Nanobody design against a cyclic nucleotide-binding domain

A phenylalanine on a beta strand, offering both an aromatic ring and backbone hydrogen-bonding groups, sits amid hydrophobic residues and arginines at this site. The target is a cyclic nucleotide-binding domain-containing protein from Janthinobacterium, possibly just one domain of it. Nothing here has been assayed: all structures and effects on binding are computed.

Target sequence: MRVAIVPRDNADLLVHRVSSRGLARGDAVWYITRDRQEATARVFFVSQGMAQLKICFVDSHGEAGWQVPRPRHIQL

Starting nanobody: DVQLVESGGGSVQAGGSLRLSCAASGKSFFIWSYGWFRQAPGKEREGVAAGSAVDGDTYYADSVKGRFTVSLDNAENTVYLQMNSLKPEDTALYYCAALVEYTDSSGRSVWQYYWGQGTQVTVSS

Folding the sequences together gives this model.
Amino acid sequence: MRVAIVPRDNADLLVHRVSSRGLARGDAVWYITRDRQEATARVFFVSQGMAQLKICFVDSHGEAGWQVPRPRHIQL
Amino acid sequence: DVQLVESGGGSVQAGGSLRLSCAASGKSFFIWSYGWFRQAPGKEREGVAAGSAVDGDTYYADSVKGRFTVSLDNAENTVYLQMNSLKPEDTALYYCAALVEYTDSSGRSVWQYYWGQGTQVTVSS
């Protein structure tokens, strides 16, 4: 999945980052790791012009969520 | 703070090859992704190639696919663009870009795009 980090007002999905895999839930709460053995999904961070999904990181779980209807074919 | 410095641009005849380099330097950082963009006079900036430092995946604009190859040397923090079978239409100012993660003075993880100054590529017929 090609993903761009963009300002909040331009994001399709607001993402809350968590510190362990066990805390990750649903589409909008991510555990980001550099370890391919630990990762359950592949995210390819690119610029907005190349991205399939635009996200913005947010500081709380309560802020996280889709800002548009969930795309049918997005695999998170 | 992170700096990206491009080199390797120049003039070449059509059908020739060039390799661009982009050296990333700075205090303790991690490159998540990297890429090359170009802008010809009177045109909008366009993405040329991108790579993932973690998975090794790459993406190319249709106009350069099969001719250009993007890569990263993790040990040297240097991004490359190998350009083969160059055409006059490839004439442009080429920019390196990277999505970089570093820890700021307050201990927070910061994710930021960085851009180089650009290097000129001129392809004559």

Numbering is sequential along each chain, with no antibody scheme applied. Every replacement is made in the nanobody and compared with the current lead, the best design so far, which at first is the starting sequence.

Round 1. W32L puts leucine in place of a CDR1 tryptophan that lies against target I32, R34 and F45. Is W32L expected to compromise binding? Prediction: Yes, binding is compromised, and the lead stays. The variant cannot be placed reliably on the target. Leucine is still hydrophobic, but probably lacks the broad, flat surface needed to span all three residues.

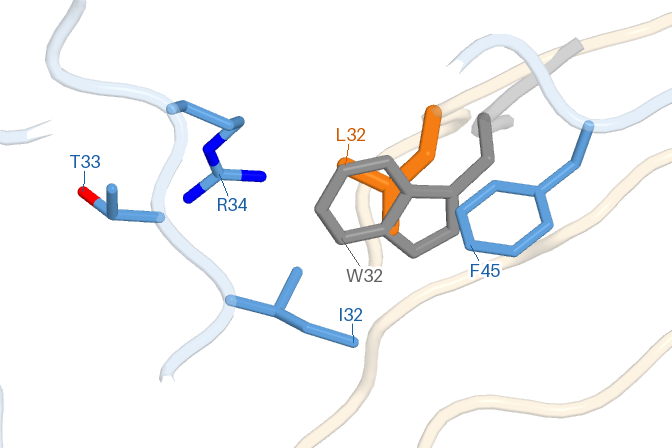
W32L beside target I32, T33, R34 and F45, with the old side chain gray, the new one orange and target residues blue. These views use one predicted model apiece and draw its polar contacts as dashes; the text follows the consensus of the predictions, so the two can differ.

Round 2. S33T adds a methyl group to a CDR1 serine that rests on target F45 and hydrogen-bonds to its backbone. After S33T, is the nanobody predicted to bind more or less avidly? Prediction: Less avidly, it seems, so serine stays. The variant's position is uncertain. Threonine keeps a hydroxyl, which suggests that its branch is hard to accommodate so near the target strand.

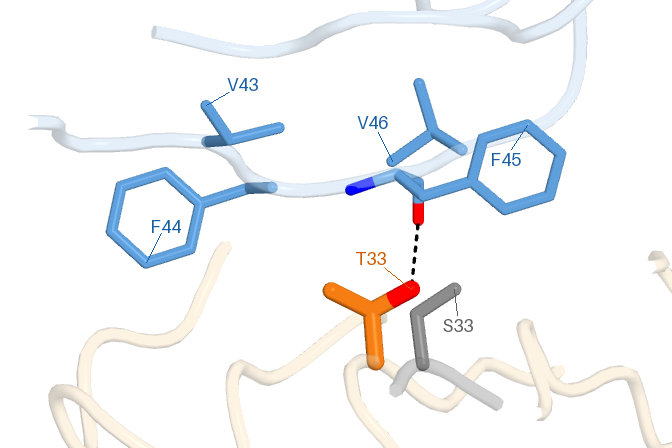
S33T with target V43, F44, F45 and V46.

Round 3. W111L replaces a CDR3 tryptophan that contacts target I5, I32, F45 and F57. Should W111L be a priority when choosing which binders to make? Prediction: No, computed binding falls, and it is set aside. No dependable bound structure emerges. The indole reaches across a cluster of hydrophobic side chains that leucine is presumably too small to cover.

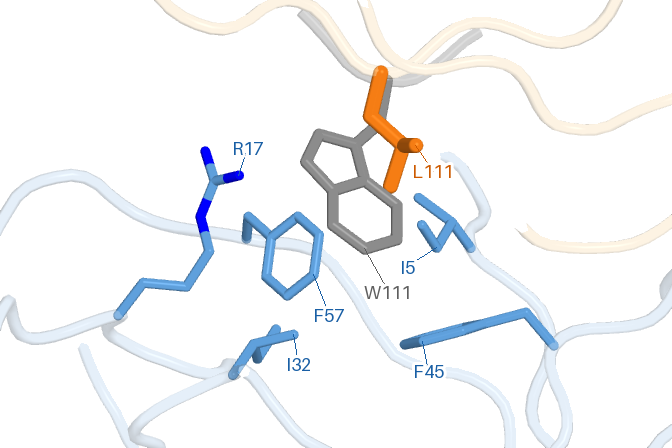
W111L, overlaid on the earlier design's pose, with target I5, R17, I32, F45 and F57.

Round 4. F30S exchanges a CDR1 phenylalanine, which leans on target R34, for a small polar residue. Is F30S likely to strengthen binding? Prediction: No, it probably weakens it, so phenylalanine remains. How the variant sits is unresolved. An aromatic ring can lie along an arginine's chain or face its charged tip, and serine likely gives up that support.

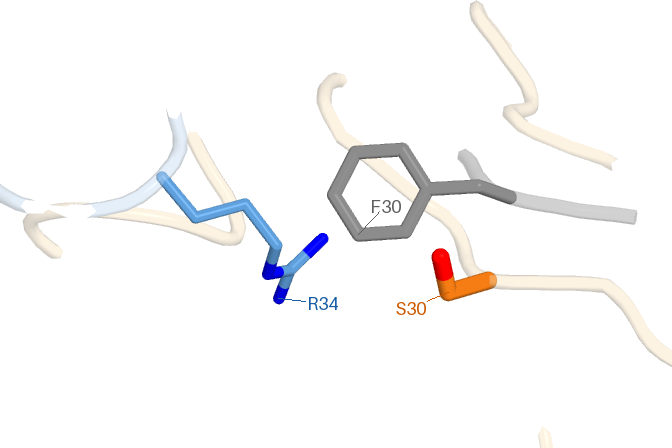
F30S beside target R34.

Round 5. S33N puts an amide where the CDR1 serine meets target F45 and bonds to its backbone. Which better describes the modelled variant: a stronger binder than the current lead, or a weaker one? Prediction: A weaker one, and it is dropped. Its contacts cannot be assigned with confidence. Asparagine can form hydrogen bonds, but may be too bulky to make this one.

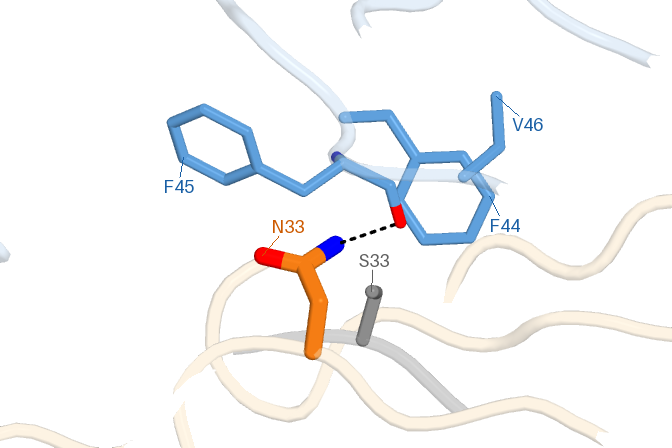
S33N with target F44, F45 and V46.

Round 6. Y113V replaces a CDR3 tyrosine that lies against target I5, V46 and S47 and hydrogen-bonds to the backbones of I5 and V46. Is Y113V expected to compromise binding? Prediction: Yes, binding suffers, and the lead is unchanged. The model settles on no trustworthy arrangement. Valine lacks both ring and hydroxyl, so this round cannot separate their roles, though it may simply be too short.

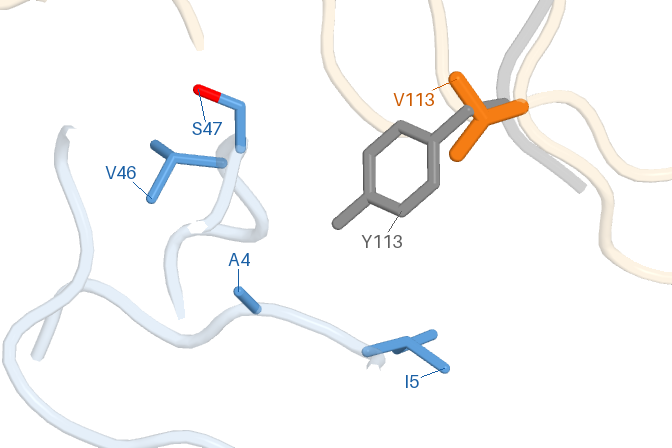
Y113V, overlaid on the earlier design's pose, with target A4, I5, V46 and S47.

Round 7. T58S removes a methyl group from a CDR2 threonine that only grazes target F44. After T58S, is the nanobody predicted to bind more or less avidly? Prediction: Apparently neither; binding looks about the same, and threonine is retained. The variant's placement is doubtful, but a conservative change at the rim plausibly matters little.

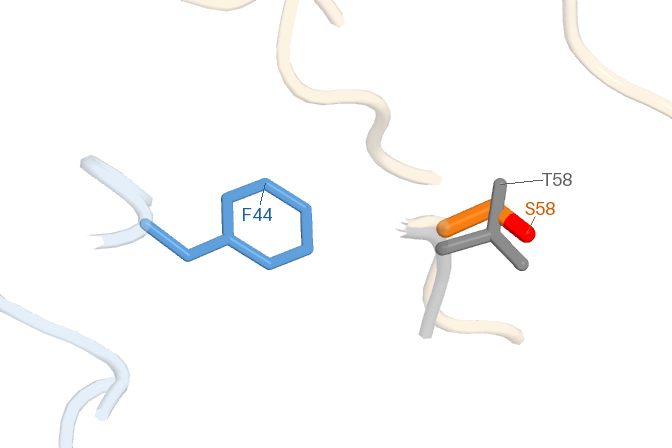
T58S beside target F44.

Round 8. S33R brings a long, positively charged side chain to the CDR1 position where serine bonds to the backbone of target F45. Does S33R deserve priority among binders to make? Prediction: No, computed binding drops, so it is passed over. There is no reliable picture of the complex. Arginine probably needs too much room, and its charge may sit poorly on this arginine-rich target.

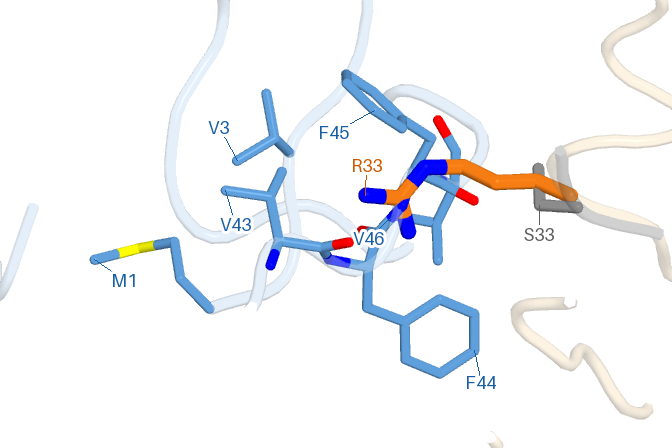
S33R, overlaid on the earlier design's pose, with target M1, V3, V43, F44, F45 and V46.

Round 9. D55L swaps a CDR2 aspartate, which lies against target R42, for leucine. Is D55L likely to strengthen binding? Prediction: Yes, likely, and this becomes the current lead. L55 keeps the R42 contact, reaches target F44 and makes a backbone hydrogen bond to target R36. Elsewhere, the backbone of nanobody S109 gains a bond to target R17. The aspartate formed no salt bridge, so losing its charge may cost little, while leucine suits a phenyl ring and the nonpolar stem of an arginine.

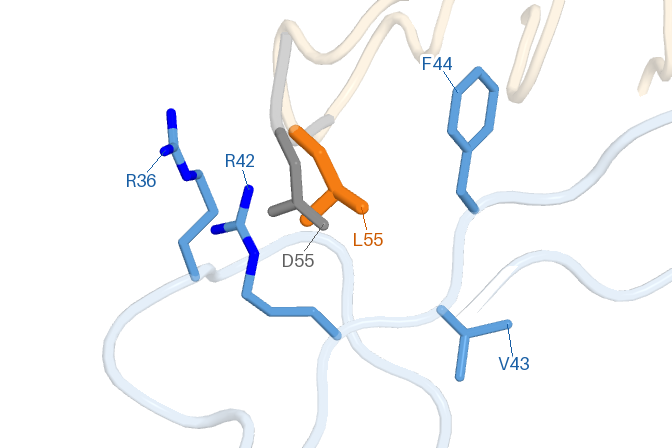
D55L with target R36, R42, V43 and F44.

Round 10. V54L lengthens a CDR2 valine that rests on target R34. Is the modelled variant a stronger binder than the current lead, or a weaker one? Prediction: A weaker one, so valine stays. L54 touches target R36 as well as R34, but neighboring L55 loses its bond to R36 and its contact with F44. The larger side chain may shift the loop, costing more than it adds.

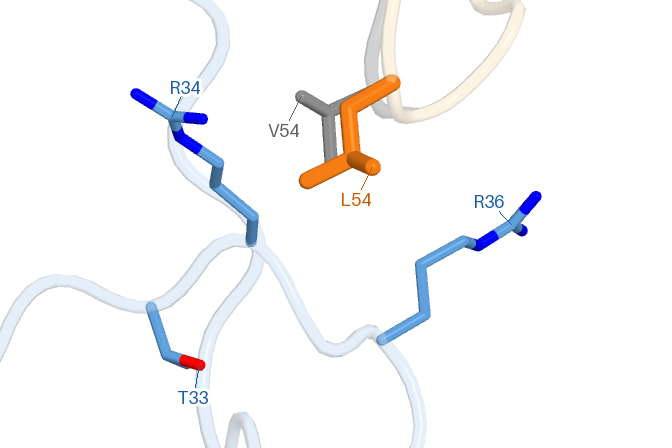
V54L with target T33, R34 and R36.

Round 11. G51Q gives a side chain to a CDR2 glycine that scarcely meets target F44. Is G51Q expected to compromise binding? Prediction: It doesn't; it strengthens it, and Q51 joins L55 in the current lead. Glutamine still only brushes F44. Nanobody framework residue F37 gains contact with target M50, while S33 stops resting on F45 and L55 loses its R36 bond and F44 contact. These shifts do not clearly explain the gain; replacing a flexible glycine may steady CDR2.

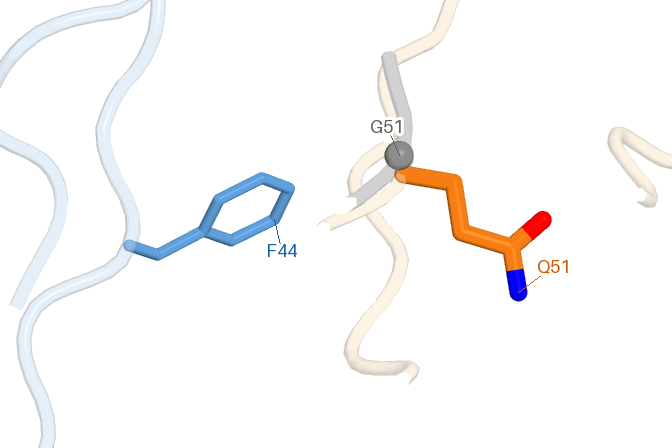
G51Q beside target F44.

Round 12. S33A removes the hydroxyl from the CDR1 serine, which in the current lead still bonds to the backbone of target F45. After S33A, is the nanobody predicted to bind more or less avidly? Prediction: Less avidly, it seems, and serine is kept. Alanine makes only glancing contact with target F44 and F45, and the bond is gone. Small size alone appears insufficient here.

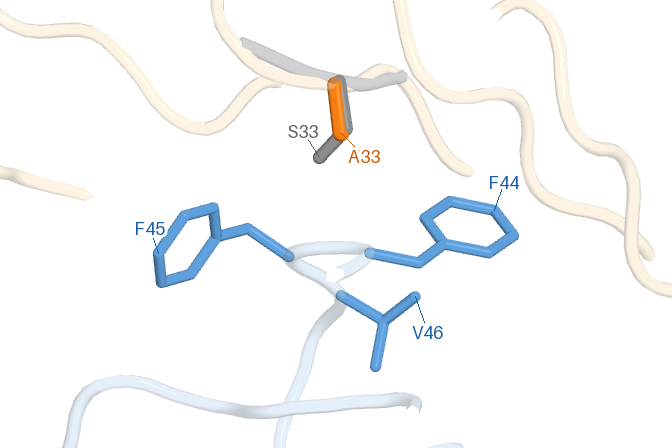
S33A with target F44, F45 and V46.

Round 13. Y113W enlarges the CDR3 aromatic residue that touches target I5, V46 and S47 and bonds to the backbones of the first two. Should Y113W be a priority to make? Prediction: Yes, computed binding rises, and W113 enters the current lead alongside Q51 and L55. Tryptophan lies against V46 and S47 but loses both bonds and the I5 contact, and nanobody L99 also leaves I5. The contacts alone do not account for the improvement. Taken with Y113V, it suggests that a broad aromatic surface matters more here than the hydroxyl.

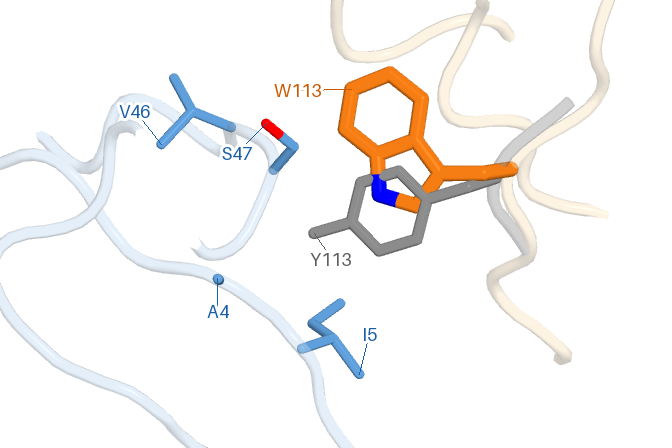
Y113W with target A4, I5, V46 and S47.

Round 14. Y59W enlarges a CDR2 tyrosine that contacts target R2, F44 and M50 in the current lead. Is Y59W likely to strengthen binding? Prediction: No, it is probably neutral, and tyrosine stays. W59 keeps R2 and M50 but no longer meets F44. Either ring seems able to serve against the arginine and methionine.

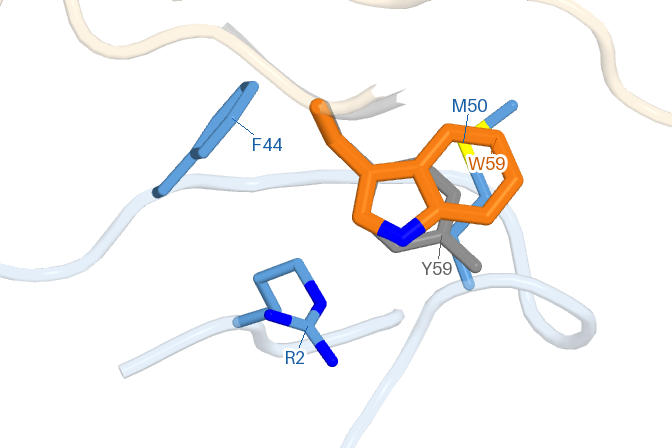
Y59W with target R2, F44 and M50.

Round 15. S33V puts a branched hydrophobic residue in place of the CDR1 serine bonded to the backbone of target F45. Is the modelled variant a stronger binder than the current lead, or a weaker one? Prediction: A far weaker one, and it is discarded. Valine presses against F45 but makes no hydrogen bond. It likely combines the drawbacks of threonine's branch and alanine's missing hydroxyl.

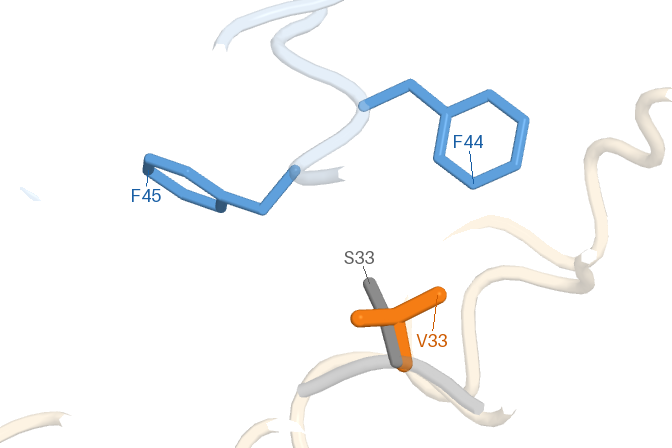
S33V with target F44 and F45.

Round 16. S33Y replaces the same CDR1 serine, partner to the backbone of target F45, with tyrosine. Is S33Y expected to compromise binding? Prediction: Yes, severely, and the lead stands. The variant finds no credible position on the target. Its hydroxyl sits at the far end of a large ring, probably unable to stand in for serine's.

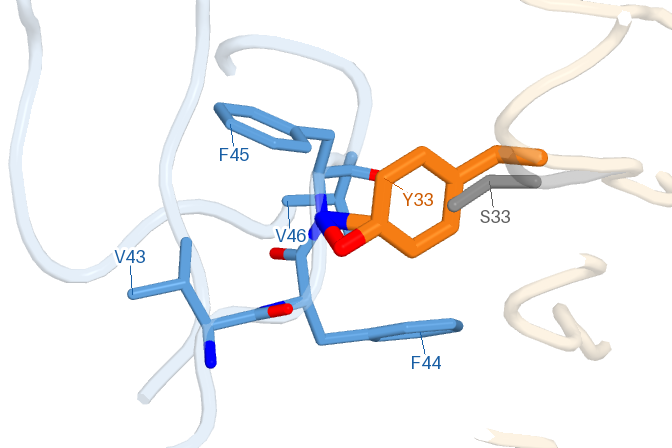
S33Y with target V43, F44, F45 and V46.

The best design overall carries G51Q, D55L and Y113W. It is predicted to bind far better than the starting nanobody, with a confidently modelled interface in which L55 again touches target F44.

Final nanobody: DVQLVESGGGSVQAGGSLRLSCAASGKSFFIWSYGWFRQAPGKEREGVAAQSAVLGDTYYADSVKGRFTVSLDNAENTVYLQMNSLKPEDTALYYCAALVEYTDSSGRSVWQWYWGQGTQVTVSS

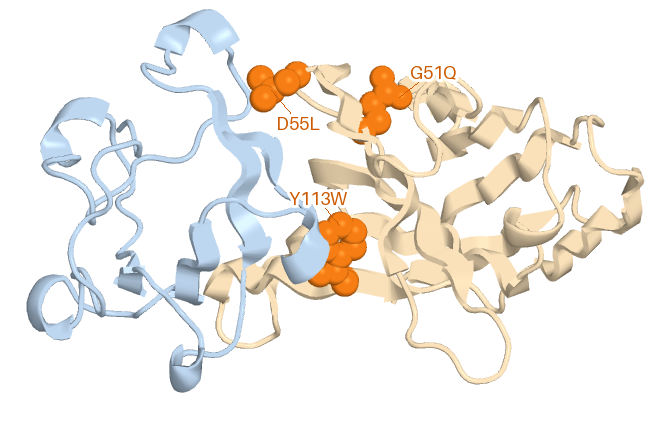
The whole final complex, with the target pale blue, the nanobody pale orange and side chains that differ from the start as orange spheres.

The predictions favor large aromatic side chains around target F45. Nanobody W32 covers target I32, R34 and F45, W111 covers I5, I32, F45 and F57, and F30 leans on R34. Against target V46 and S47, position 113 does best with tryptophan. The backbone of F45 calls for serine at nanobody position 33, apparently because it is small, unbranched and able to hydrogen-bond.

Around target R42 and F44, the predictions favor leucine over aspartate at nanobody position 55, with valine at 54 and glutamine at 51, although the last may act indirectly. Position 59 accepts tyrosine or tryptophan, and 58 seems to tolerate serine. The final model also pairs nanobody E101 with target R34 and D57 with R42 in salt bridges, and shows S109 bonding to R17, but none of these positions was varied.

On these predictions, avoid shrinking the aromatics at nanobody positions 30, 32, 111 and 113, lengthening V54, or replacing S33, where every alternative tried fares worse.